Scientist: The target is a SnoaL-like domain-containing protein from Pseudomonadota.

Target sequence: MRIDRLFLFLTLSTLLATAPLRAADESAAANAVAAVLDDFHDAADKGDKARYLGHFTEDGVFLGTDDWERWPLPVFRDYVGKRFRDGKGWSYRAVERHVRVAADGETAWFDEIVESPKWGRFRGTGVLLRRGDQWKVAHYALSFLIPNAVGEEVSRLAQAAERQATPE

Starting minibinder: MSDEPFTPEELEELLEEASRELSELFERMFEAEDADDFEEMQRVALEQRKLFNRLKALAEARRVDPEDFEEFIIRLVSYAPSRFQ

The predicted pose of the binder on its target:
Amino acid sequence: MRIDRLFLFLTLSTLLATAPLRAADESAAANAVAAVLDDFHDAADKGDKARYLGHFTEDGVFLGTDDWERWPLPVFRDYVGKRFRDGKGWSYRAVERHVRVAADGETAWFDEIVESPKWGRFRGTGVLLRRGDQWKVAHYALSFLIPNAVGEEVSRLAQAAERQATPE
Amino acid sequence: MSDEPFTPEELEELLEEASRELSELFERMFEAEDADDFEEMQRVALEQRKLFNRLKALAEARRVDPEDFEEFIIRLVSYAPSRFQ
Repeated sequence: MRIDRLFLFLTLSTLLATAPLRAADESAAANAVAAVLDDFHDAADKGDKARYLGHFTEDGVFLGTDDWERWPLPVFRDYVGKRFRDGKGWSYRAVERHVRVAADGETAWFDEIVESPKWGRFRGTGVLLRRGDQWKVAHYALSFLIPNAVGEEVSRLAQAAERQATPE
Repeated sequence: MSDEPFTPEELEELLEEASRELSELFERMFEAEDADDFEEMQRVALEQRKLFNRLKALAEARRVDPEDFEEFIIRLVSYAPSRFQ
């Protein structure tokens, strides 16, 4: 056997041996992240403050849909405490989700489309960090999805609202 | 508008005034949401943005460090009374 054929055989065998195991590990981690995001949304839907807020890292941030809505967890905890009432919070159902897990298995990022019964479709995106055996939300950003077909009109309305909100 | 740092007295007065405004806006928003009053929700959202833009402009005029401004916002939200207890 020549060295080239031996090297190719060993290289191919090594790749085949490791690829299925790493793919299964990444899939399991991605499924765990998705389950956390599902529970995160279910907690909000049911107004379950402790379960919802418990999904964040201590330094986690939620970005709402308006430009002032940067919610570090201490601020967000207080706001959620006031906003979640009578077994209700806000209802978002994920209809599409893509999750990636970093090679070290400690960081994940995602993007999702969620639907609200009142407000329609949003993009949610963010980052989770592994904390022991759990995944925690370090960052969640929520944005309205504006179809390009109405982008100019929405832009005009948004700019008008911003002018009304600017200090004189 | 002054560009000097806030005195402790000025900061406490600002917290009191802004917390009253914010508490009223939260109460109006929660009531509008409960009633599905989308027009009122829009009016309150505009007023919330006006409040935070004014606070941000004031902090910039006084050259408040961004980290100190974040802490001020945390105190502001925590200081505002809840009417739903």

Colleague: All structures and binding outcomes here are computed predictions, not measurements.

Scientist: Would a mutant binder with Leu15Val, Asn53Leu and Gln85Leu outcompete the starting design?

Colleague: Plausibly yes, by a large predicted margin, so it becomes the baseline. Gln85 has no stable partner, whereas Leu85 settles among the target's Phe62, Gly64, Trp71, Trp90 and Leu142 in a shifted pose. Leu53 trades a hydrogen bond for packing at target Ala165, and position 15 stays uninvolved. Filling that hydrophobic pocket probably helps, though no edit is isolated.

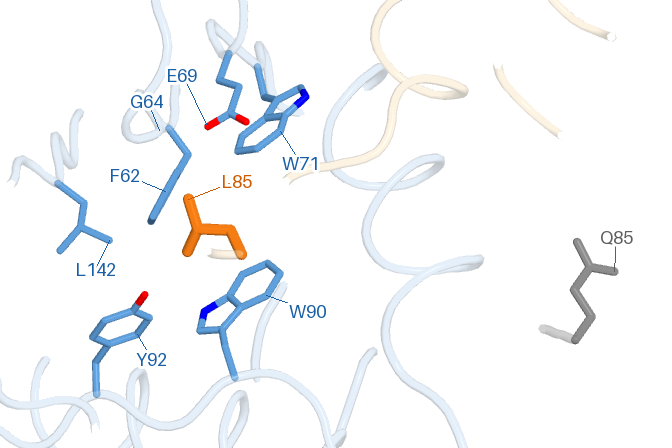
Gln85Leu near target Phe62, Trp71, Trp90 and Leu142, with the old binder overlaid on the new pose, the old side chain gray, the new orange and target residues blue. Dashes in these pictures mark polar contacts in a single prediction; some don't hold up in repeat predictions, and the text doesn't count them.

Scientist: Do Phe30Leu and Ala80Asp improve binding, or are they a liability?

Colleague: They're a large predicted liability. Leu30 keeps phenylalanine's contact with target Arg85 and adds target Arg83, while Asp80 loses alanine's faint touch on target Tyr79. The binder shifts and its Ser78 loses packing, so the cost may be indirect.

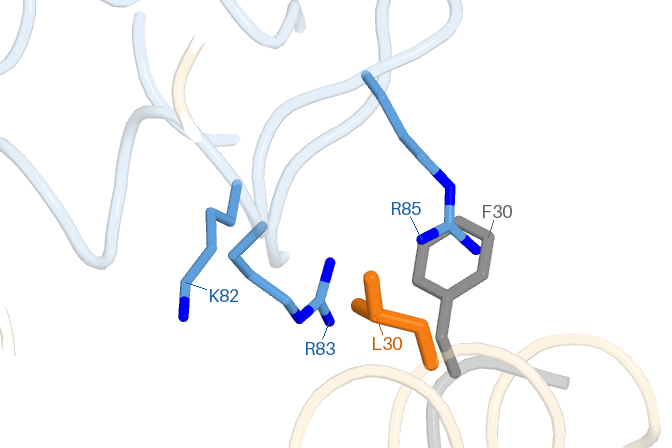
Phe30Leu with target Lys82, Arg83 and Arg85.

Scientist: Weaker or stronger: the binder with Phe30Asp and Tyr79Ile?

Colleague: Weaker, as modelled. Asp30 replaces packing against target Arg85 with a salt bridge, and Ile79 leans more fully on target Lys82. Binder Asp34 also pairs with that arginine, but binder Glu27 lets go. Exposed charge pairs may not repay the lost aromatic packing.

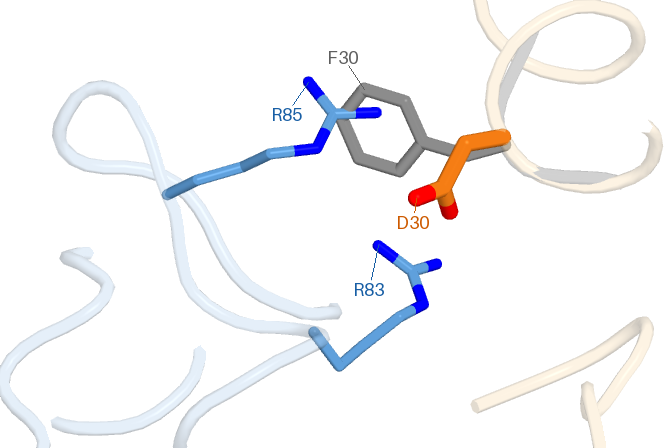
Phe30Asp with target Arg83 and Arg85.

Scientist: Describe how the Phe26Tyr, Phe52Leu mutant binds compared with the baseline.

Colleague: It's predicted to bind far more weakly. Phe26 rests against target Tyr79, Lys82 and Arg83, which Tyr26 only grazes, suggesting the hydroxyl fits poorly. Leu52 still meets target Trp68, though with a smaller side chain.

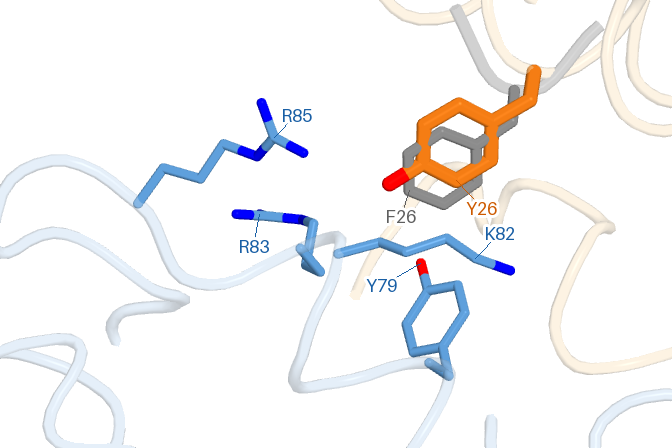
Phe26Tyr with target Tyr79, Lys82, Arg83 and Arg85.

Scientist: In what direction, if any, would Leu46Arg, Leu53Lys and Ala80Gln move binding?

Colleague: Sharply downward, by prediction. Leu46 lies against target Gln164 and Ala165, while Arg46 merely brushes the glutamine. Lys53 gains salt bridges to target Asp67 and Glu162, but Gln80 finds no partner and the pose changes. The new charges apparently fail to compensate for lost packing.

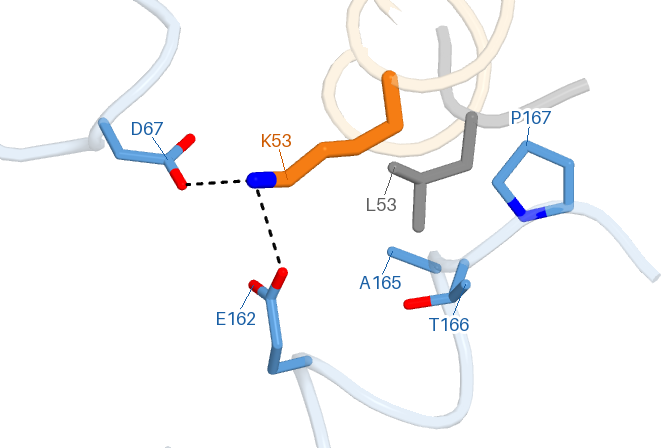
Leu53Lys with target Asp67, Glu162, Ala165 and Pro167.

Scientist: Would Leu46Arg and Leu53Lys outcompete the baseline when joined by Phe52Arg?

Colleague: No, that mutant is expected to lose. Arg46 again gives up packing, although Lys53 pairs with target Glu162, and Arg52 pairs with target Asp67 while staying on target Trp68. Matching the nearby acids seems insufficient reason to replace these hydrophobic residues.

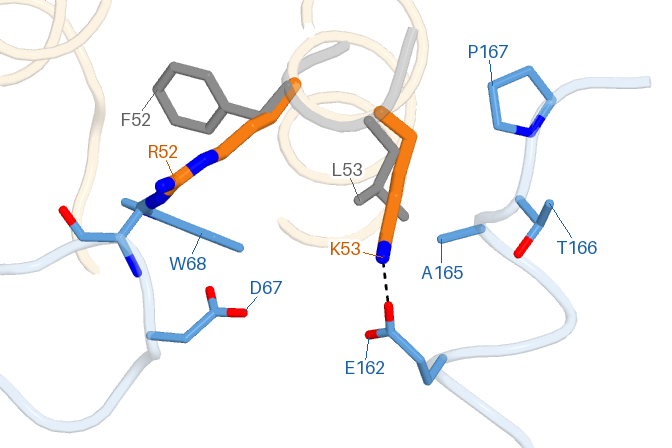
Leu53Lys and Phe52Arg with target Asp67, Trp68 and Glu162.

Scientist: Are Met41Pro, Arg49His and Phe84Ala an improvement or a liability?

Colleague: A predicted liability. Pro41 loses methionine's contact with target Trp119 and may strain its helix. His49 exchanges salt bridges to target Asp66, Asp67 and Glu162 for a hydrogen bond to the backbone of target Ala161. Ala84 touches target Phe122 but lacks the ring that meets target Thr65, Trp119 and Phe144. Any of these could contribute.

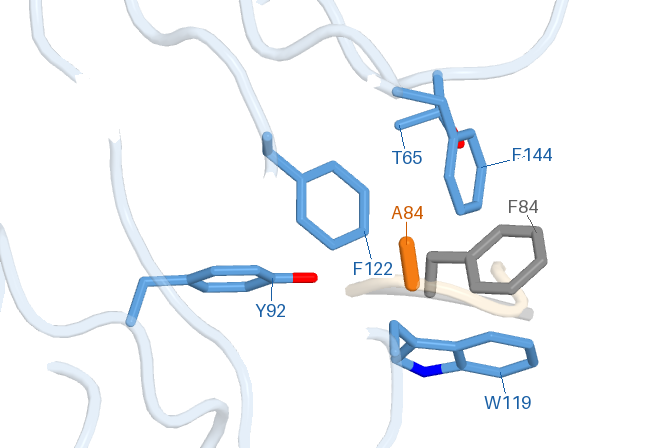
Phe84Ala with target Thr65, Tyr92, Trp119, Phe122 and Phe144.

Scientist: Weaker or stronger with Asp36Phe, Ala80Ser and Ser82Asp?

Colleague: Much weaker in the prediction, with a shifted pose. Phe36 turns a salt bridge with target Lys118 into packing, and Ser80 makes no lasting contact. Asp82 loses serine's contacts, including a hydrogen bond to target Glu69, an acid that might repel it.

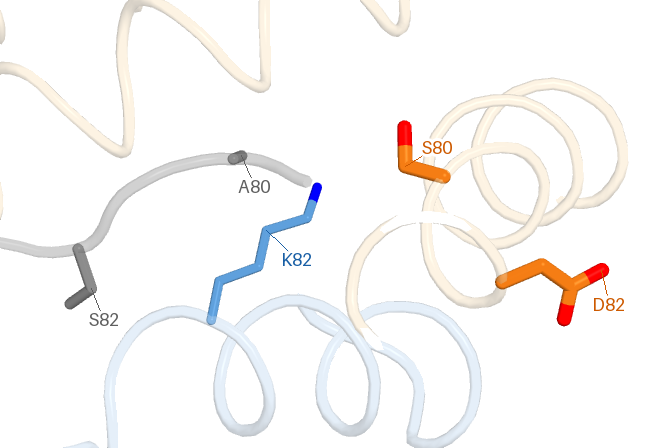
Ser82Asp and Ala80Ser with target Lys82, the old binder overlaid on the new pose.

Scientist: How does the Lys50Ser, Ser78Leu mutant compare with the baseline?

Colleague: Its computed binding is far weaker. Ser50 only skims target Ala165, where lysine packs. Ser78 nestles against target Val75, Asp78 and Tyr79 and makes a backbone hydrogen bond to target Lys82. Leu78 keeps only the aspartate contact, perhaps because it is too bulky.

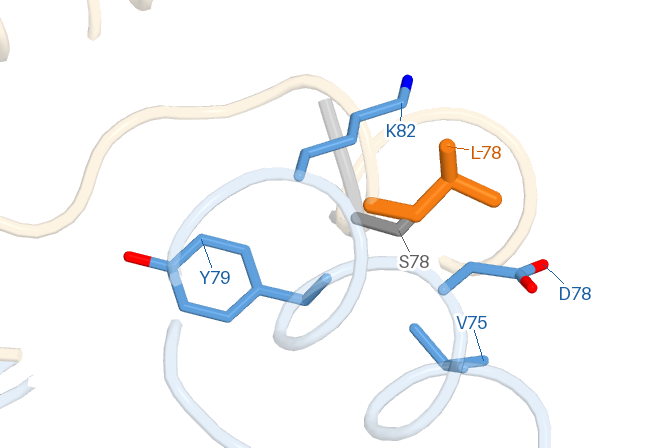
Ser78Leu with target Val75, Asp78, Tyr79 and Lys82.

Scientist: Which way, if any, would Gln42Ala and Arg83Met move binding?

Colleague: Upward, as predicted, and both edits join the baseline. Position 42 makes no stable contact either way. Binder Arg83 hardly reaches target Glu69 and Trp119, whereas Met83 lies against that tryptophan. A flexible nonpolar chain suits an aromatic face, though alanine could also help by favoring the helix.

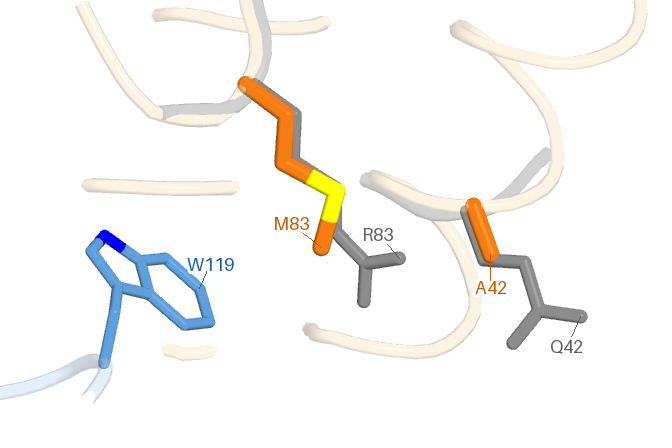
Arg83Met and Gln42Ala with target Trp119.

Scientist: Would Phe26Met, Ala80Gly and Leu85Asp outcompete this new baseline?

Colleague: No, they're expected to lose heavily. Met26 drops the contact with target Arg83, Gly80 has no steady partner, and Asp85 abandons leucine's pocket. Burying a charge among hydrophobic residues is costly, which may explain that departure.

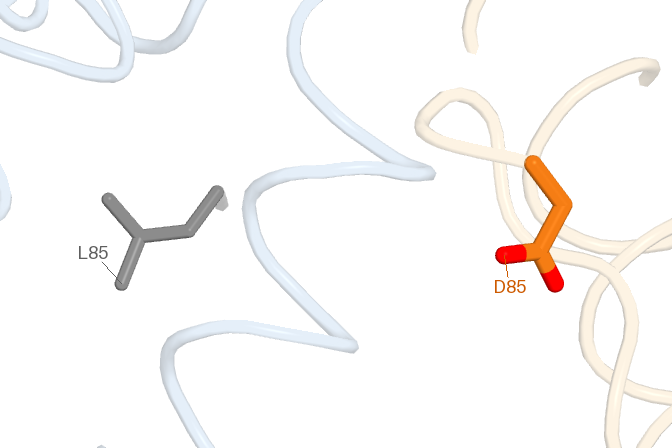
Leu85Asp, the old binder overlaid on the new pose, with no target residue near enough to draw.

Scientist: Do Arg49Trp, Met83Leu and Phe84Leu help binding or hinder it?

Colleague: They're predicted to hinder it. Both leucines preserve their predecessors' contacts, and Leu84 adds target Phe122. Trp49 packs against target Trp68, Ala161 and Glu162 but cannot form arginine's salt bridges, which is the likeliest cost.

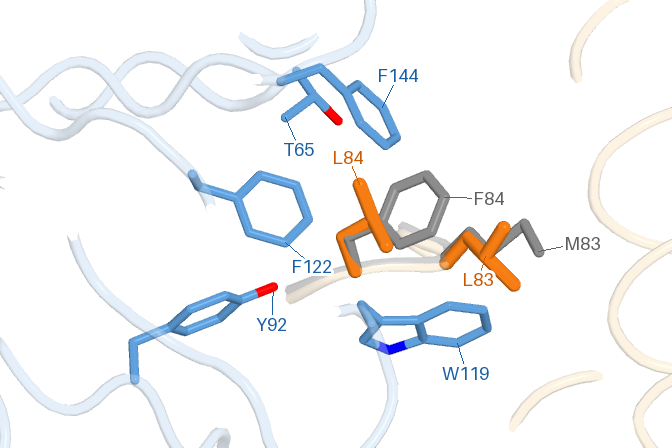
Phe84Leu and Met83Leu with target Thr65, Trp119, Phe122 and Phe144.

Scientist: Weaker or stronger: Phe26Tyr with Phe52Trp and Ile74Phe?

Colleague: Weaker, as modelled. Trp52 stays on target Trp68, and Phe74 gains packing against target Pro72 and Val75. Tyr26 hydrogen-bonds to the backbone of target Lys82 but leaves target Tyr79 and Arg83, again suggesting that phenylalanine fits better.

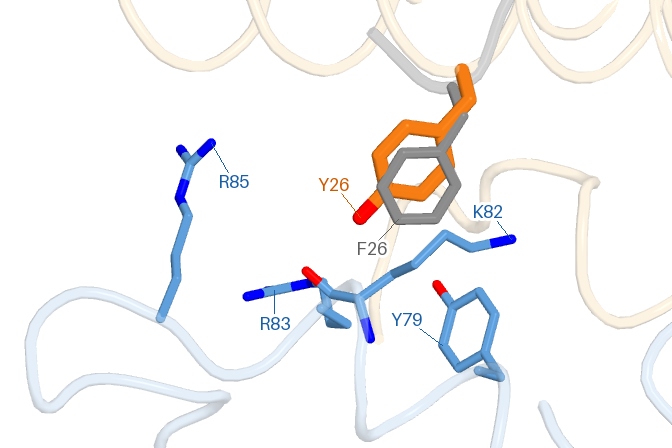
Phe26Tyr with target Tyr79, Lys82, Arg83 and Arg85.

Scientist: Describe binding with Ser78Gln, Pro81Ile and Leu85Ile.

Colleague: It's predicted to be far weaker than the baseline's. The pose moves, and Ile81 gains packing on target Trp71, Asp78 and Tyr79. Gln78 hydrogen-bonds to that aspartate but loses target Tyr79 and Lys82. Ile85 leaves the pocket, possibly because it branches near the backbone, or because the other edits displace the tail.

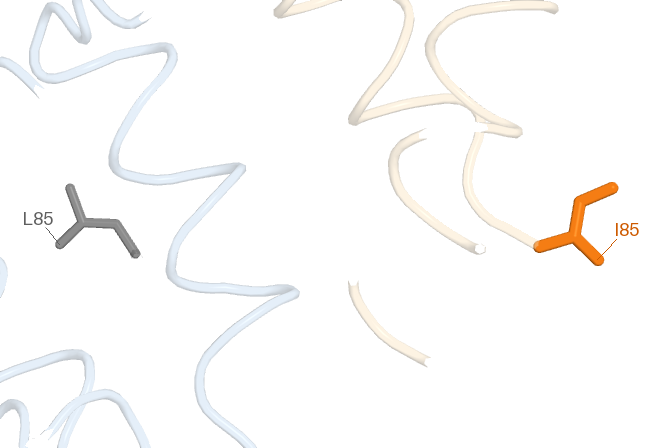
Leu85Ile, the old binder overlaid on the new pose, with no target residue within drawing range.

Scientist: In what direction, if any, would Leu53Ser, Phe84Leu and Leu85Phe take binding?

Colleague: Steeply downward, by prediction. Ser53 scarcely reaches target Ala165, Phe85 is out of the pocket, and Leu84 moves to target Lys82. Since Leu84 stays seated in the earlier mutant, the bulky ring at 85 may be what dislodges the tail.

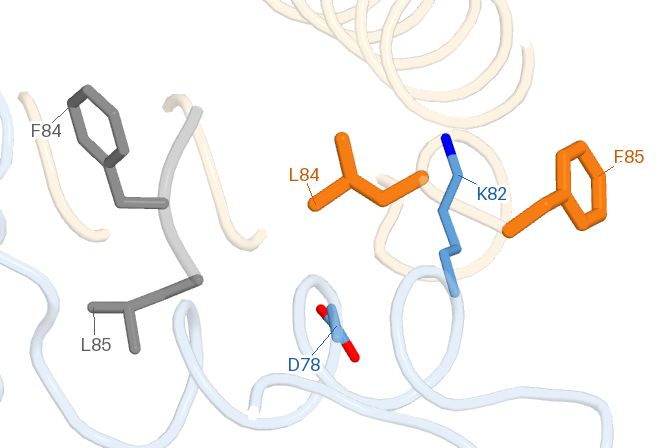
Leu85Phe and Phe84Leu with target Asp78 and Lys82, the old binder overlaid on the new pose.

Scientist: Would the Glu33Asp, Leu85Met mutant outcompete the baseline?

Colleague: Plausibly not; the predictions look evenly matched, so the baseline stays. Position 33 switches its salt bridge from target Arg83 to target Lys118. Met85 retains leucine's backbone hydrogen bonds and its packing on target Phe62, Trp71 and Trp90, suggesting the pocket accepts a flexible hydrophobic substitute.

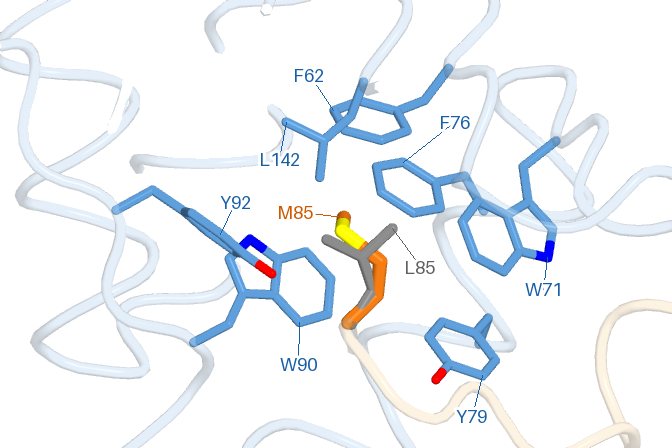
Leu85Met with target Phe62, Trp71, Tyr79 and Trp90.

Scientist: Which design comes out best overall?

Colleague: The one carrying Leu15Val, Gln42Ala, Asn53Leu, Arg83Met and Gln85Leu, which is predicted to bind far better than the start.

Final sequence: MSDEPFTPEELEELVEEASRELSELFERMFEAEDADDFEEMARVALEQRKLFLRLKALAEARRVDPEDFEEFIIRLVSYAPSMFL

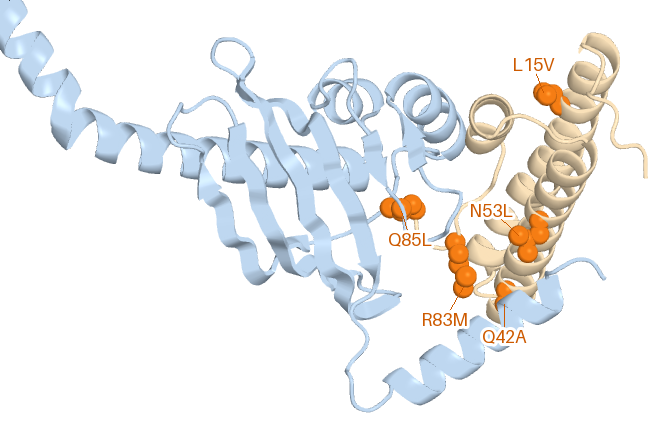
The final complex, with the target pale blue, the binder pale orange and side chains that differ from the start as orange spheres.

Scientist: What does this target want from a binder?

Colleague: The edits come in groups, so individual preferences are inferences. The predictions favor a hydrophobic binder tail: leucine or methionine at 85 in the aromatic pocket, with Phe84 and Met83 against target Trp119. Nearby, they favor small serines at 78 and 82.

Along the binder's helices, they favor Arg49 facing target Asp66, Asp67 and Glu162, with nonpolar packing from Phe26, Phe30, Met41, Leu46, Phe52 and Leu53. Binder acids at 27, 33 and 36 complement the target's basic residues.

They disfavor aspartate, isoleucine or phenylalanine at 85, larger residues at 78, tyrosine at 26, losing the charge at 49, and trading hydrophobic packing for extra salt bridges.